# Refining a minibinder against a DUF3168 protein

The target is a DUF3168 domain-containing protein from Escherichia, possibly just one domain of it.

Target sequence: MKLISNVKKSIMTVLNSFEPLTQRQTIGTGVKSFQLVSTVYNLNRQCFSSMDMMGDFTFDFIVSNIPGTVPVDYDDVVEHVLSNYSNVFRTNNIGVLSIEFENTSDNHDKTMGDMNTLLFRINITAIEK

Starting minibinder, 74 residues: SEEEEEEENERRNRAFVRQLLSNAIGNIREDIAKGLLESEEVIQRYIRLSLILFRRRGVSEELIAAFLEVVRSQ

Backbone model:
């Protein structure tokens, strides 16, 4: 089953190329990590082709900021993903039909201490090519 | 309110249709360039996929018709 793994690989590749993660010491914004904490999906075979697998994917992520740095701006994450996802998914043979973002929480005082965290959700509908 | 919720839902559906149109056109062009399927077959494939998504979201027939007009003009 290639669709699930390739969609996950693709979104993780896009997120791991986010500039504050790669250049954090030069811009004052410190991103420690993007952590995938949940994956929910539904797969469908399309009635017109048995070779086409389509899926709806919901990914929940935590962005963890380096303490003492400016927290990452959610809009910058959204803009980065929207600007960069197409080529990455195409390289992994995934056709994206839709991609949508939800901000589910901005938590500075969760039980994991005083970590600056942002919990967000990405919904992707994709087809294996 | 119910009216505000309906207006917001319609706004979200318009945005969804615009995104799907853009993605469908890109996917159609890419798949035609691969040459594995005839152009008409590729177009119909993405129309069928898009209709599934539109029906699940309750997208209005007006928006569906606008989408189809643009896709079929490719």
């Amino acid at each position: 089953m290639k669709l699930i793994s390739n969609v996950k690989k693709s979104i993780m590749t896009v997120l791991n190329s986010f500039e504050p993660l790669t250049q954090r010491q030069t811009i004052g914004t410190g991103v420690k990590s993007f952590q995938l904490v949940s994956t929910v999906y539904n797969l469908n075979r399309q009635c017109f082709s048995s070779m086409d697998m389509m899926g709806d994917f919901t990914f929940d992520f935590i962005v963890s900021n380096i303490p003492g740095t400016v927290p990452v701006d959610y809009d910058d994450v959204v803009e980065h993903v929207l600007s960069n996802y197409s080529n990455v998914f195409r390289t992994n043979n995934i056709g994206v039909l839709s991609i949508e973002f939800e901000n589910t929480s901005d938590n500075h005082d969760k039980t994991m201490g005083d970590m600056n965290t942002l919990l967000f959700r990405i919904n992707i509908t994709a087809i294996e090519k | 309110s119910e009216e505000e919720e309906e207006e917001e839902n319609e706004r979200r559906n318009r945005a969804f249709v615009r995104q799907l149109l853009s993605n469908a056109i890109g996917n159609i062009r890419e798949d035609i360039a691969k040459g594995l399927l005839e152009s008409e077959e590729v177009i119909q494939r993405y129309i069928r996929l898009s209709l599934i998504l539109f029906r699940r979201r309750g997208v209005s027939e007006e928006l569906i018709a606008a989408f189809l007009e643009v896709v079929r003009s490719q």

The site centers on the target's strands, where Leu97, Thr125 and Ile127 offer a largely nonpolar patch bordered by charged residues. The binder's helix 1 hydrogen-bonds to exposed backbone, while helix 2 covers the patch and pairs arginines with acidic groups.

Structures and outcomes alike are computed rather than measured, reflecting how a prediction rates each variant's interface.

## 1. p.Phe16Arg and p.Arg45Tyr

The p.Phe16Arg and p.Arg45Tyr candidate looks like a large step backward in predicted binding. It gives up aromatic packing on target Ser98 and a salt bridge to target Asp52, and cannot be placed reliably. Either change could be responsible, and the starting design stays.

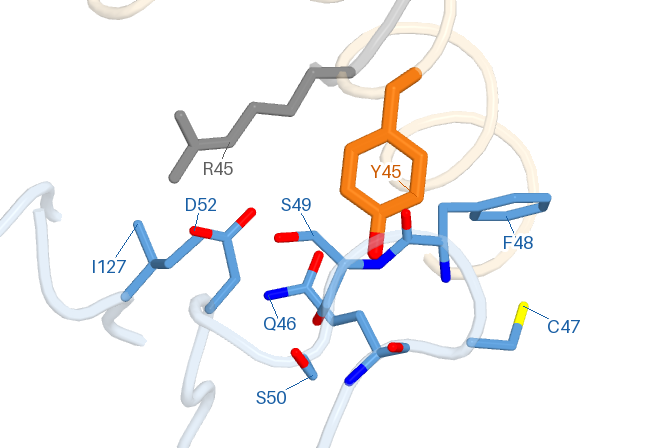
p.Arg45Tyr overlaid on the earlier pose near target Phe48, Asp52 and Ile127, with the old side chain gray, the new orange and target residues blue. Dashes in these pictures mark polar contacts in a single prediction; the description keeps to bonds found in a majority of the models.

## 2. p.Glu30Asp and p.Arg45Tyr

Consider p.Glu30Asp with p.Arg45Tyr. Relative to the running best, predicted affinity rises, and both are kept. On helix 1, Glu30 bridges to target Lys129, whereas the shorter Asp30 pairs with target Arg90. On helix 2, Tyr45 trades the salt bridge for a hydrogen bond to target Asp52 and packs against target Phe48, Asp52 and Ile127. Since tyrosine is tolerated here, binder Arg16 is the likelier culprit in candidate 1.

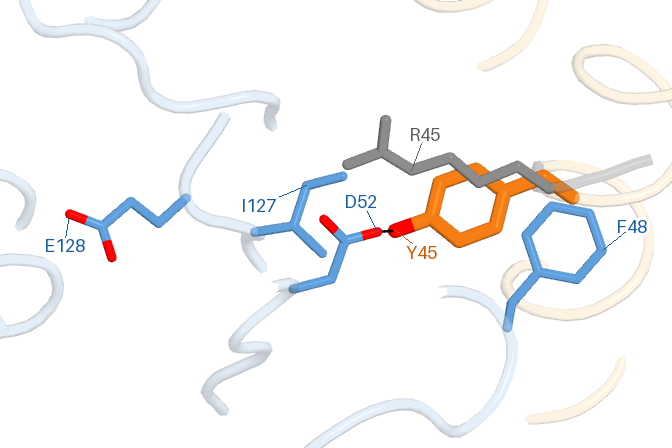
p.Arg45Tyr beside target Phe48, Asp52 and Ile127.

## 3. p.Glu41Lys and p.Arg57Phe

With p.Glu41Lys and p.Arg57Phe, modelled binding deteriorates sharply versus the running best. No dependable pose emerges. On helix 2, Glu41 only grazes target Phe48, but Arg57 forms a salt bridge with target Glu100. Phenylalanine cannot replace that charge, which may explain the loss.

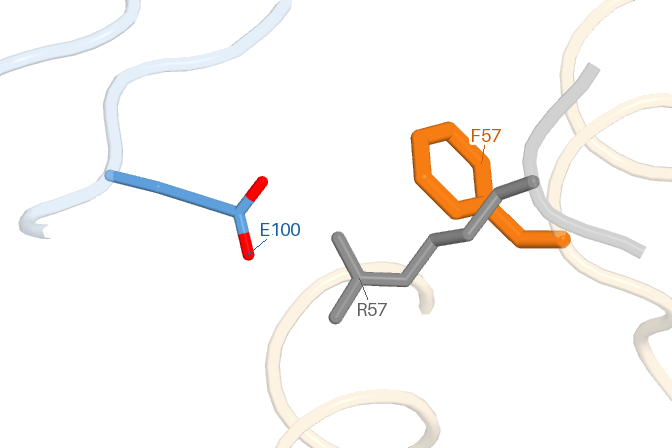
p.Arg57Phe overlaid on the earlier pose near target Glu100.

## 4. p.Phe16Tyr

As long as p.Phe16Tyr is included, the binder is expected to outbind the running best, so the change carries forward. Phe16 on helix 1 now rests against target Glu100, while tyrosine reaches both that residue and target Ser98. A ring with a hydroxyl plausibly suits this polar edge.

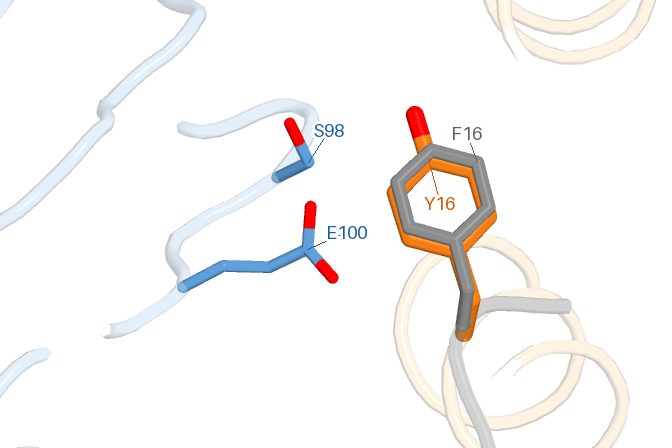
p.Phe16Tyr beside target Ser98 and Glu100.

## 5. p.Leu20Glu and p.Tyr46Phe

When p.Leu20Glu and p.Tyr46Phe enter the running best, predicted binding declines steeply, leaving the pose uncertain. Both original residues cover target Leu97, one from each helix. Burying a carboxylate there is probably costly, though the lost hydroxyl may also matter.

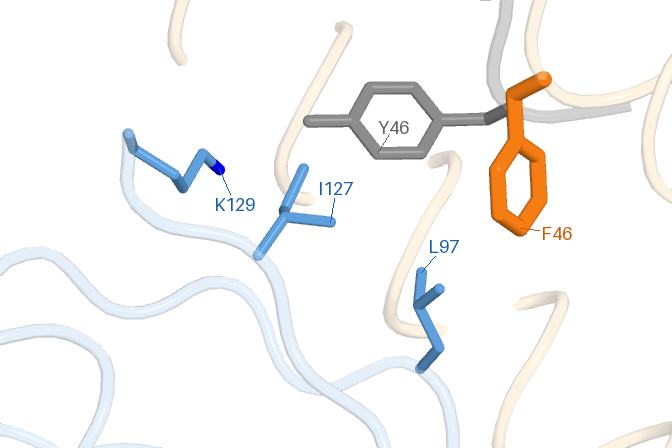
p.Tyr46Phe overlaid on the earlier pose near target Leu97, Ile127 and Lys129.

## 6. p.Asn23His and p.Leu53Asn

The p.Asn23His and p.Leu53Asn candidate looks like a major setback in the prediction, with no convincing placement. Binder Asn23 hydrogen-bonds to the target's Tyr85 and Leu97 backbone, while binder Leu53 lies against target Leu97 and Thr125. Histidine may upset that geometry, and asparagine brings polarity to a greasy patch.

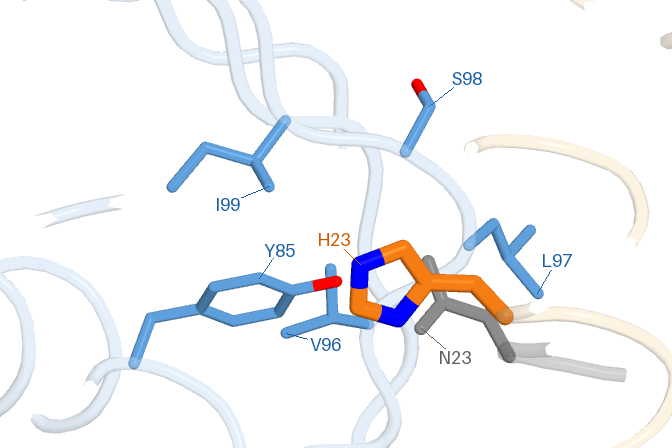
p.Asn23His overlaid on the earlier pose near target Tyr85, Val96 and Leu97.

## 7. p.Asp31Tyr and p.Arg56Thr

Consider p.Asp31Tyr with p.Arg56Thr. Computed affinity falls far below the running best, and the pose is unresolved. Neutral side chains cannot keep the salt bridges from binder Asp31 to target Lys129 and from binder Arg56 to target Asp56, suggesting that one or both matter.

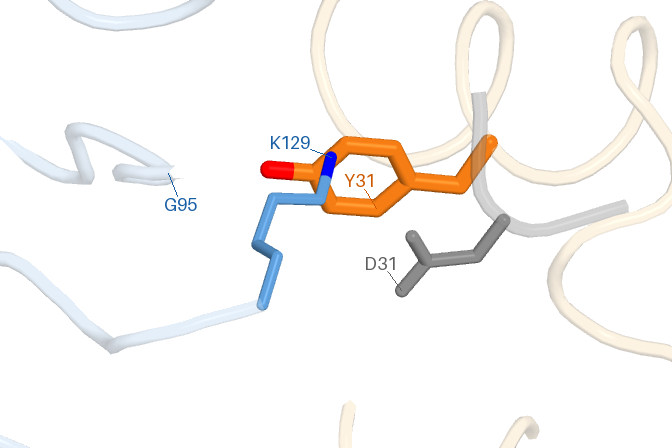
p.Asp31Tyr overlaid on the earlier pose near target Gly95 and Lys129.

## 8. p.Asp30Gln

With p.Asp30Gln, predicted binding deteriorates greatly, and no reliable complex appears. In the running best, binder Asp30 pairs with both Arg90 and Lys129 of the target. Glutamate also supports a salt bridge here, so glutamine's missing charge is a likelier cause than its length.

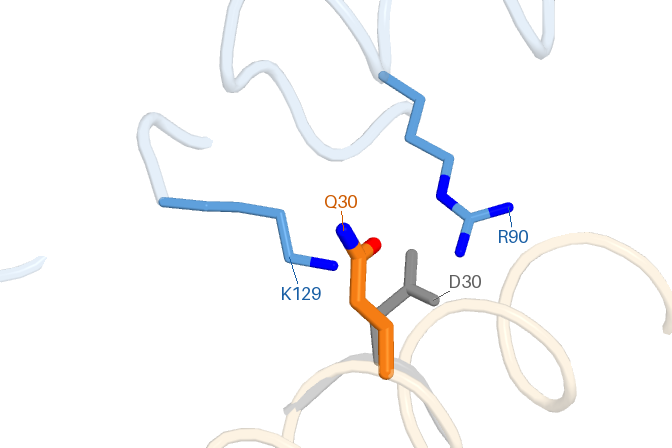
p.Asp30Gln overlaid on the earlier pose near target Arg90 and Lys129.

## 9. p.Leu53Ile and p.Arg56Lys

As long as p.Leu53Ile and p.Arg56Lys are included, the binder is predicted to fall far short of the running best. Ile53 still meets target Leu97 and Thr125, and Lys56 still bridges to target Asp56. Yet binder Leu20, Tyr45 and Tyr46 lose their packing on target Leu97, Asp52 and Ile127, respectively. Even conservative changes can apparently disturb the wider fit.

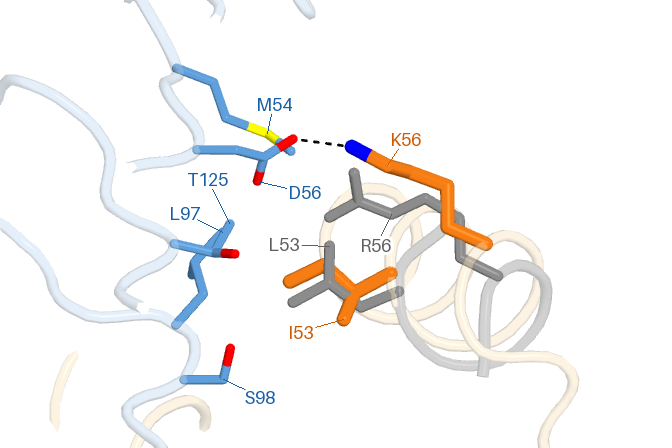
p.Leu53Ile and p.Arg56Lys beside target Asp56, Leu97 and Thr125.

## 10. p.Asn27Ile and p.Ile52Ser

When p.Asn27Ile and p.Ile52Ser are introduced, modelled binding declines heavily, without a trustworthy pose. Binder Asn27 hydrogen-bonds to the target's Val96 backbone and Lys129, which an isoleucine side chain cannot do. Binder Ile52 merely brushes target Gln46, making it the weaker suspect.

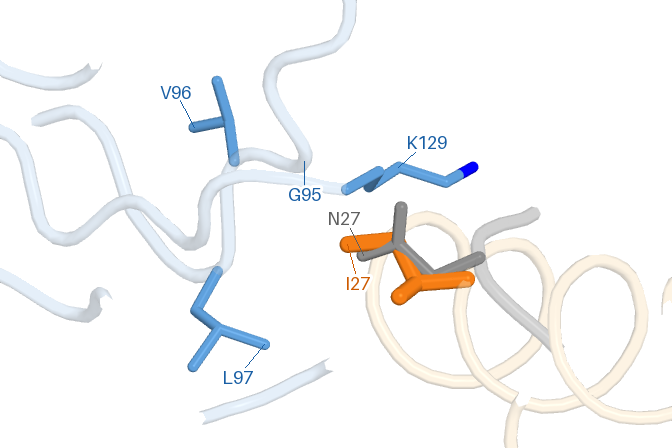
p.Asn27Ile beside target Val96 and Lys129.

## 11. p.Asn23Tyr and p.Asn27Val

The p.Asn23Tyr and p.Asn27Val candidate looks like a long step backward in predicted binding, and its placement is unclear. Helix 1 loses the amides that grip the target backbone at Val96 and Leu97. Tyrosine may be too bulky, and valine's side chain cannot hydrogen-bond.

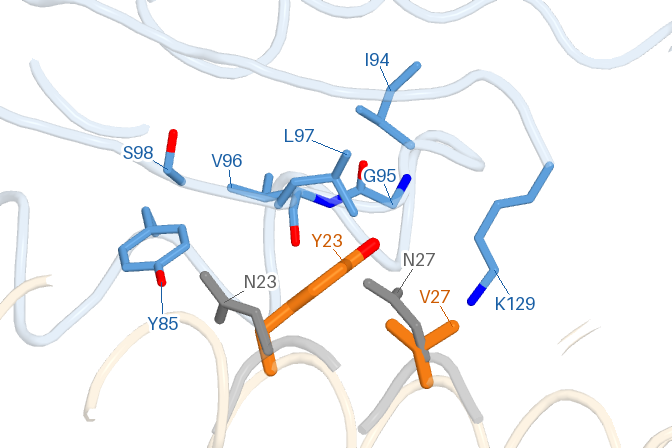
p.Asn23Tyr and p.Asn27Val overlaid on the earlier pose near target Tyr85, Val96, Leu97 and Lys129.

## 12. p.Leu53Val

Consider p.Leu53Val. Relative to the running best, predicted affinity is much lower, with no settled pose. Valine may not reach target Leu97 and Thr125 as leucine does. Like isoleucine in candidate 9, it also branches near the backbone, so shape seems to matter alongside hydrophobicity.

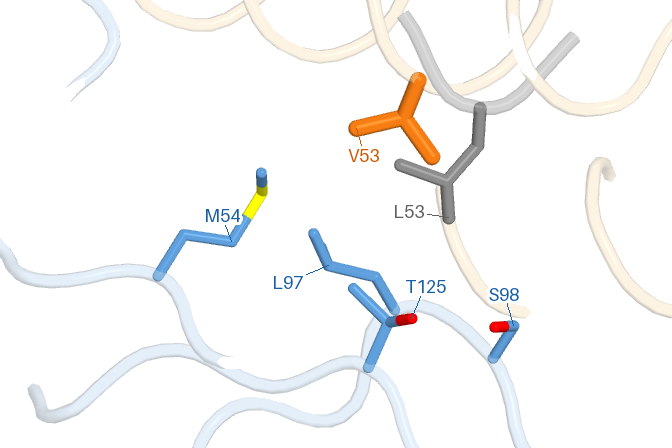
p.Leu53Val overlaid on the earlier pose near target Leu97 and Thr125.

## 13. p.Asn23Met and p.Asp30Trp

With p.Asn23Met and p.Asp30Trp, computed binding deteriorates severely, and the binder's position is doubtful. Helix 1 sacrifices the amide bonding to target Tyr85 and Leu97 and the charge facing target Arg90 and Lys129. Candidate 8 suggests the latter loss could suffice.

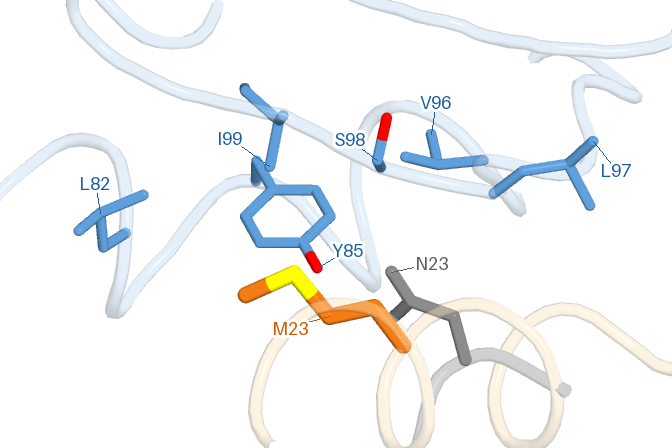
p.Asn23Met overlaid on the earlier pose near target Tyr85, Val96 and Leu97.

## 14. p.Gln19Asn and p.Leu20Val

As long as p.Gln19Asn and p.Leu20Val are included, the binder is predicted to outbind the running best, and both are kept. On helix 1, Asn19 retains glutamine's hydrogen bond to the target's Ile99 backbone and adds one to target Tyr85. Val20 only skims target Leu97 and Ser98, where leucine packs. Binder Tyr16 also loses its packing on target Glu100, and binder Asp30 its bridge to target Lys129. The new hydrogen bond may outweigh these losses, but neither change is tested alone.

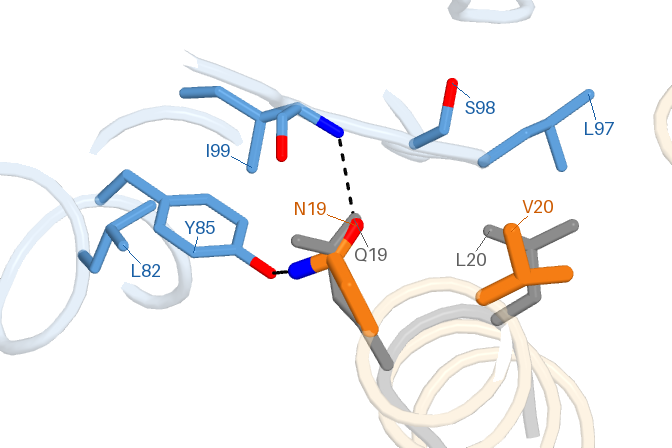
p.Gln19Asn and p.Leu20Val beside target Tyr85, Leu97, Ser98 and Ile99.

## 15. p.Asn19Val and p.Arg48Ile

When p.Asn19Val and p.Arg48Ile enter the running best, predicted binding declines. Valine forfeits the hydrogen bonds to target Tyr85 and Ile99, although binder Tyr16 regains target Glu100. Binder position 48 makes no consistent contact before or after, so the lost amide is the likelier cause.

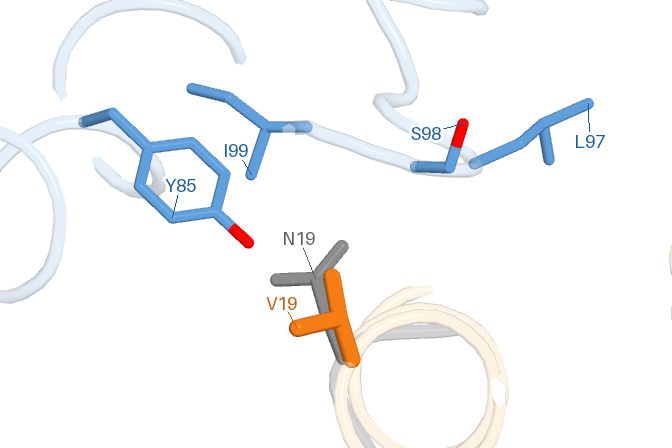
p.Asn19Val beside target Tyr85 and Ile99.

## 16. p.Asn23Ala

The p.Asn23Ala candidate looks like a large step backward in modelled binding. Alanine still touches target Leu97 but loses the hydrogen bonds and the packing on target Val96. Binder Asn19 also loses its bond to target Tyr85, and binder Leu49 its packing on target Ile127. New contacts from binder Tyr16 and Ile52 apparently cannot compensate, suggesting that the asparagine anchors its surroundings.

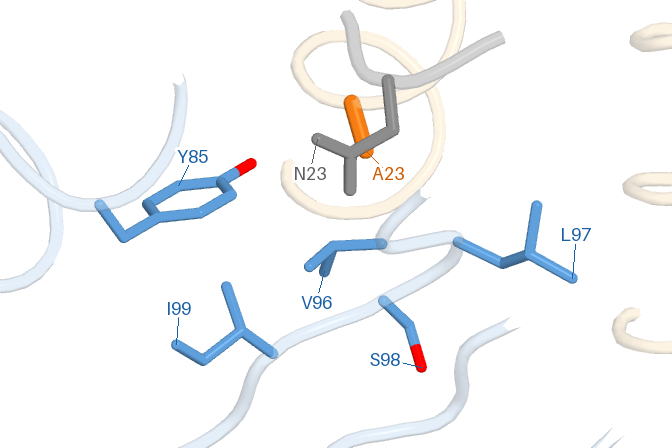
p.Asn23Ala beside target Tyr85, Val96 and Leu97.

## What this target wants

The overall best is candidate 14, carrying p.Phe16Tyr, p.Gln19Asn, p.Leu20Val, p.Glu30Asp and p.Arg45Tyr. It is predicted to bind far better than the start, with a confidently modelled interface.

Final sequence: SEEEEEEENERRNRAYVRNVLSNAIGNIRDDIAKGLLESEEVIQYYIRLSLILFRRRGVSEELIAAFLEVVRSQ

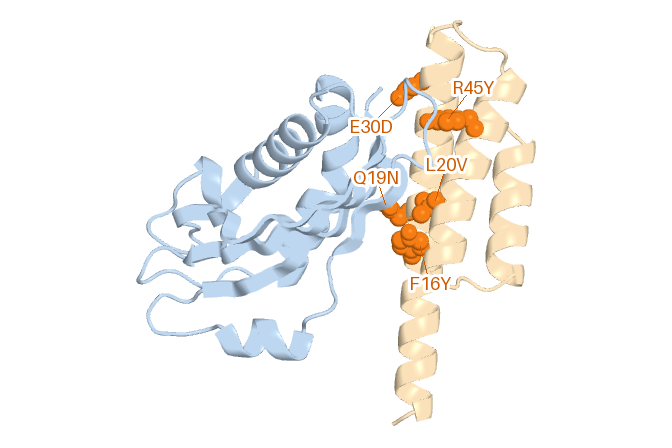
The final complex, with the target pale blue, the binder pale orange and side chains that differ from the start as orange spheres.

On binder helix 1, the predictions favor asparagines at 19, 23 and 27 to hydrogen-bond with the target's strand backbone, plus tyrosine at 16. On helix 2, they favor Tyr45, Tyr46, Leu49 and Leu53 over the target's patch of Leu97, Thr125 and Ile127. Around this core, binder Asp30 and Asp31 complement target Arg90 and Lys129, while binder Arg56 and Arg57 complement target Asp56 and Glu100.

Single changes argue most clearly against removing the binder's amide at 23, neutralizing 30 or shortening Leu53. Paired changes add tentative warnings against charge at 16 or 20, nonpolar residues at 19 or 27, and losing the salt bridges at 31, 56 and 57.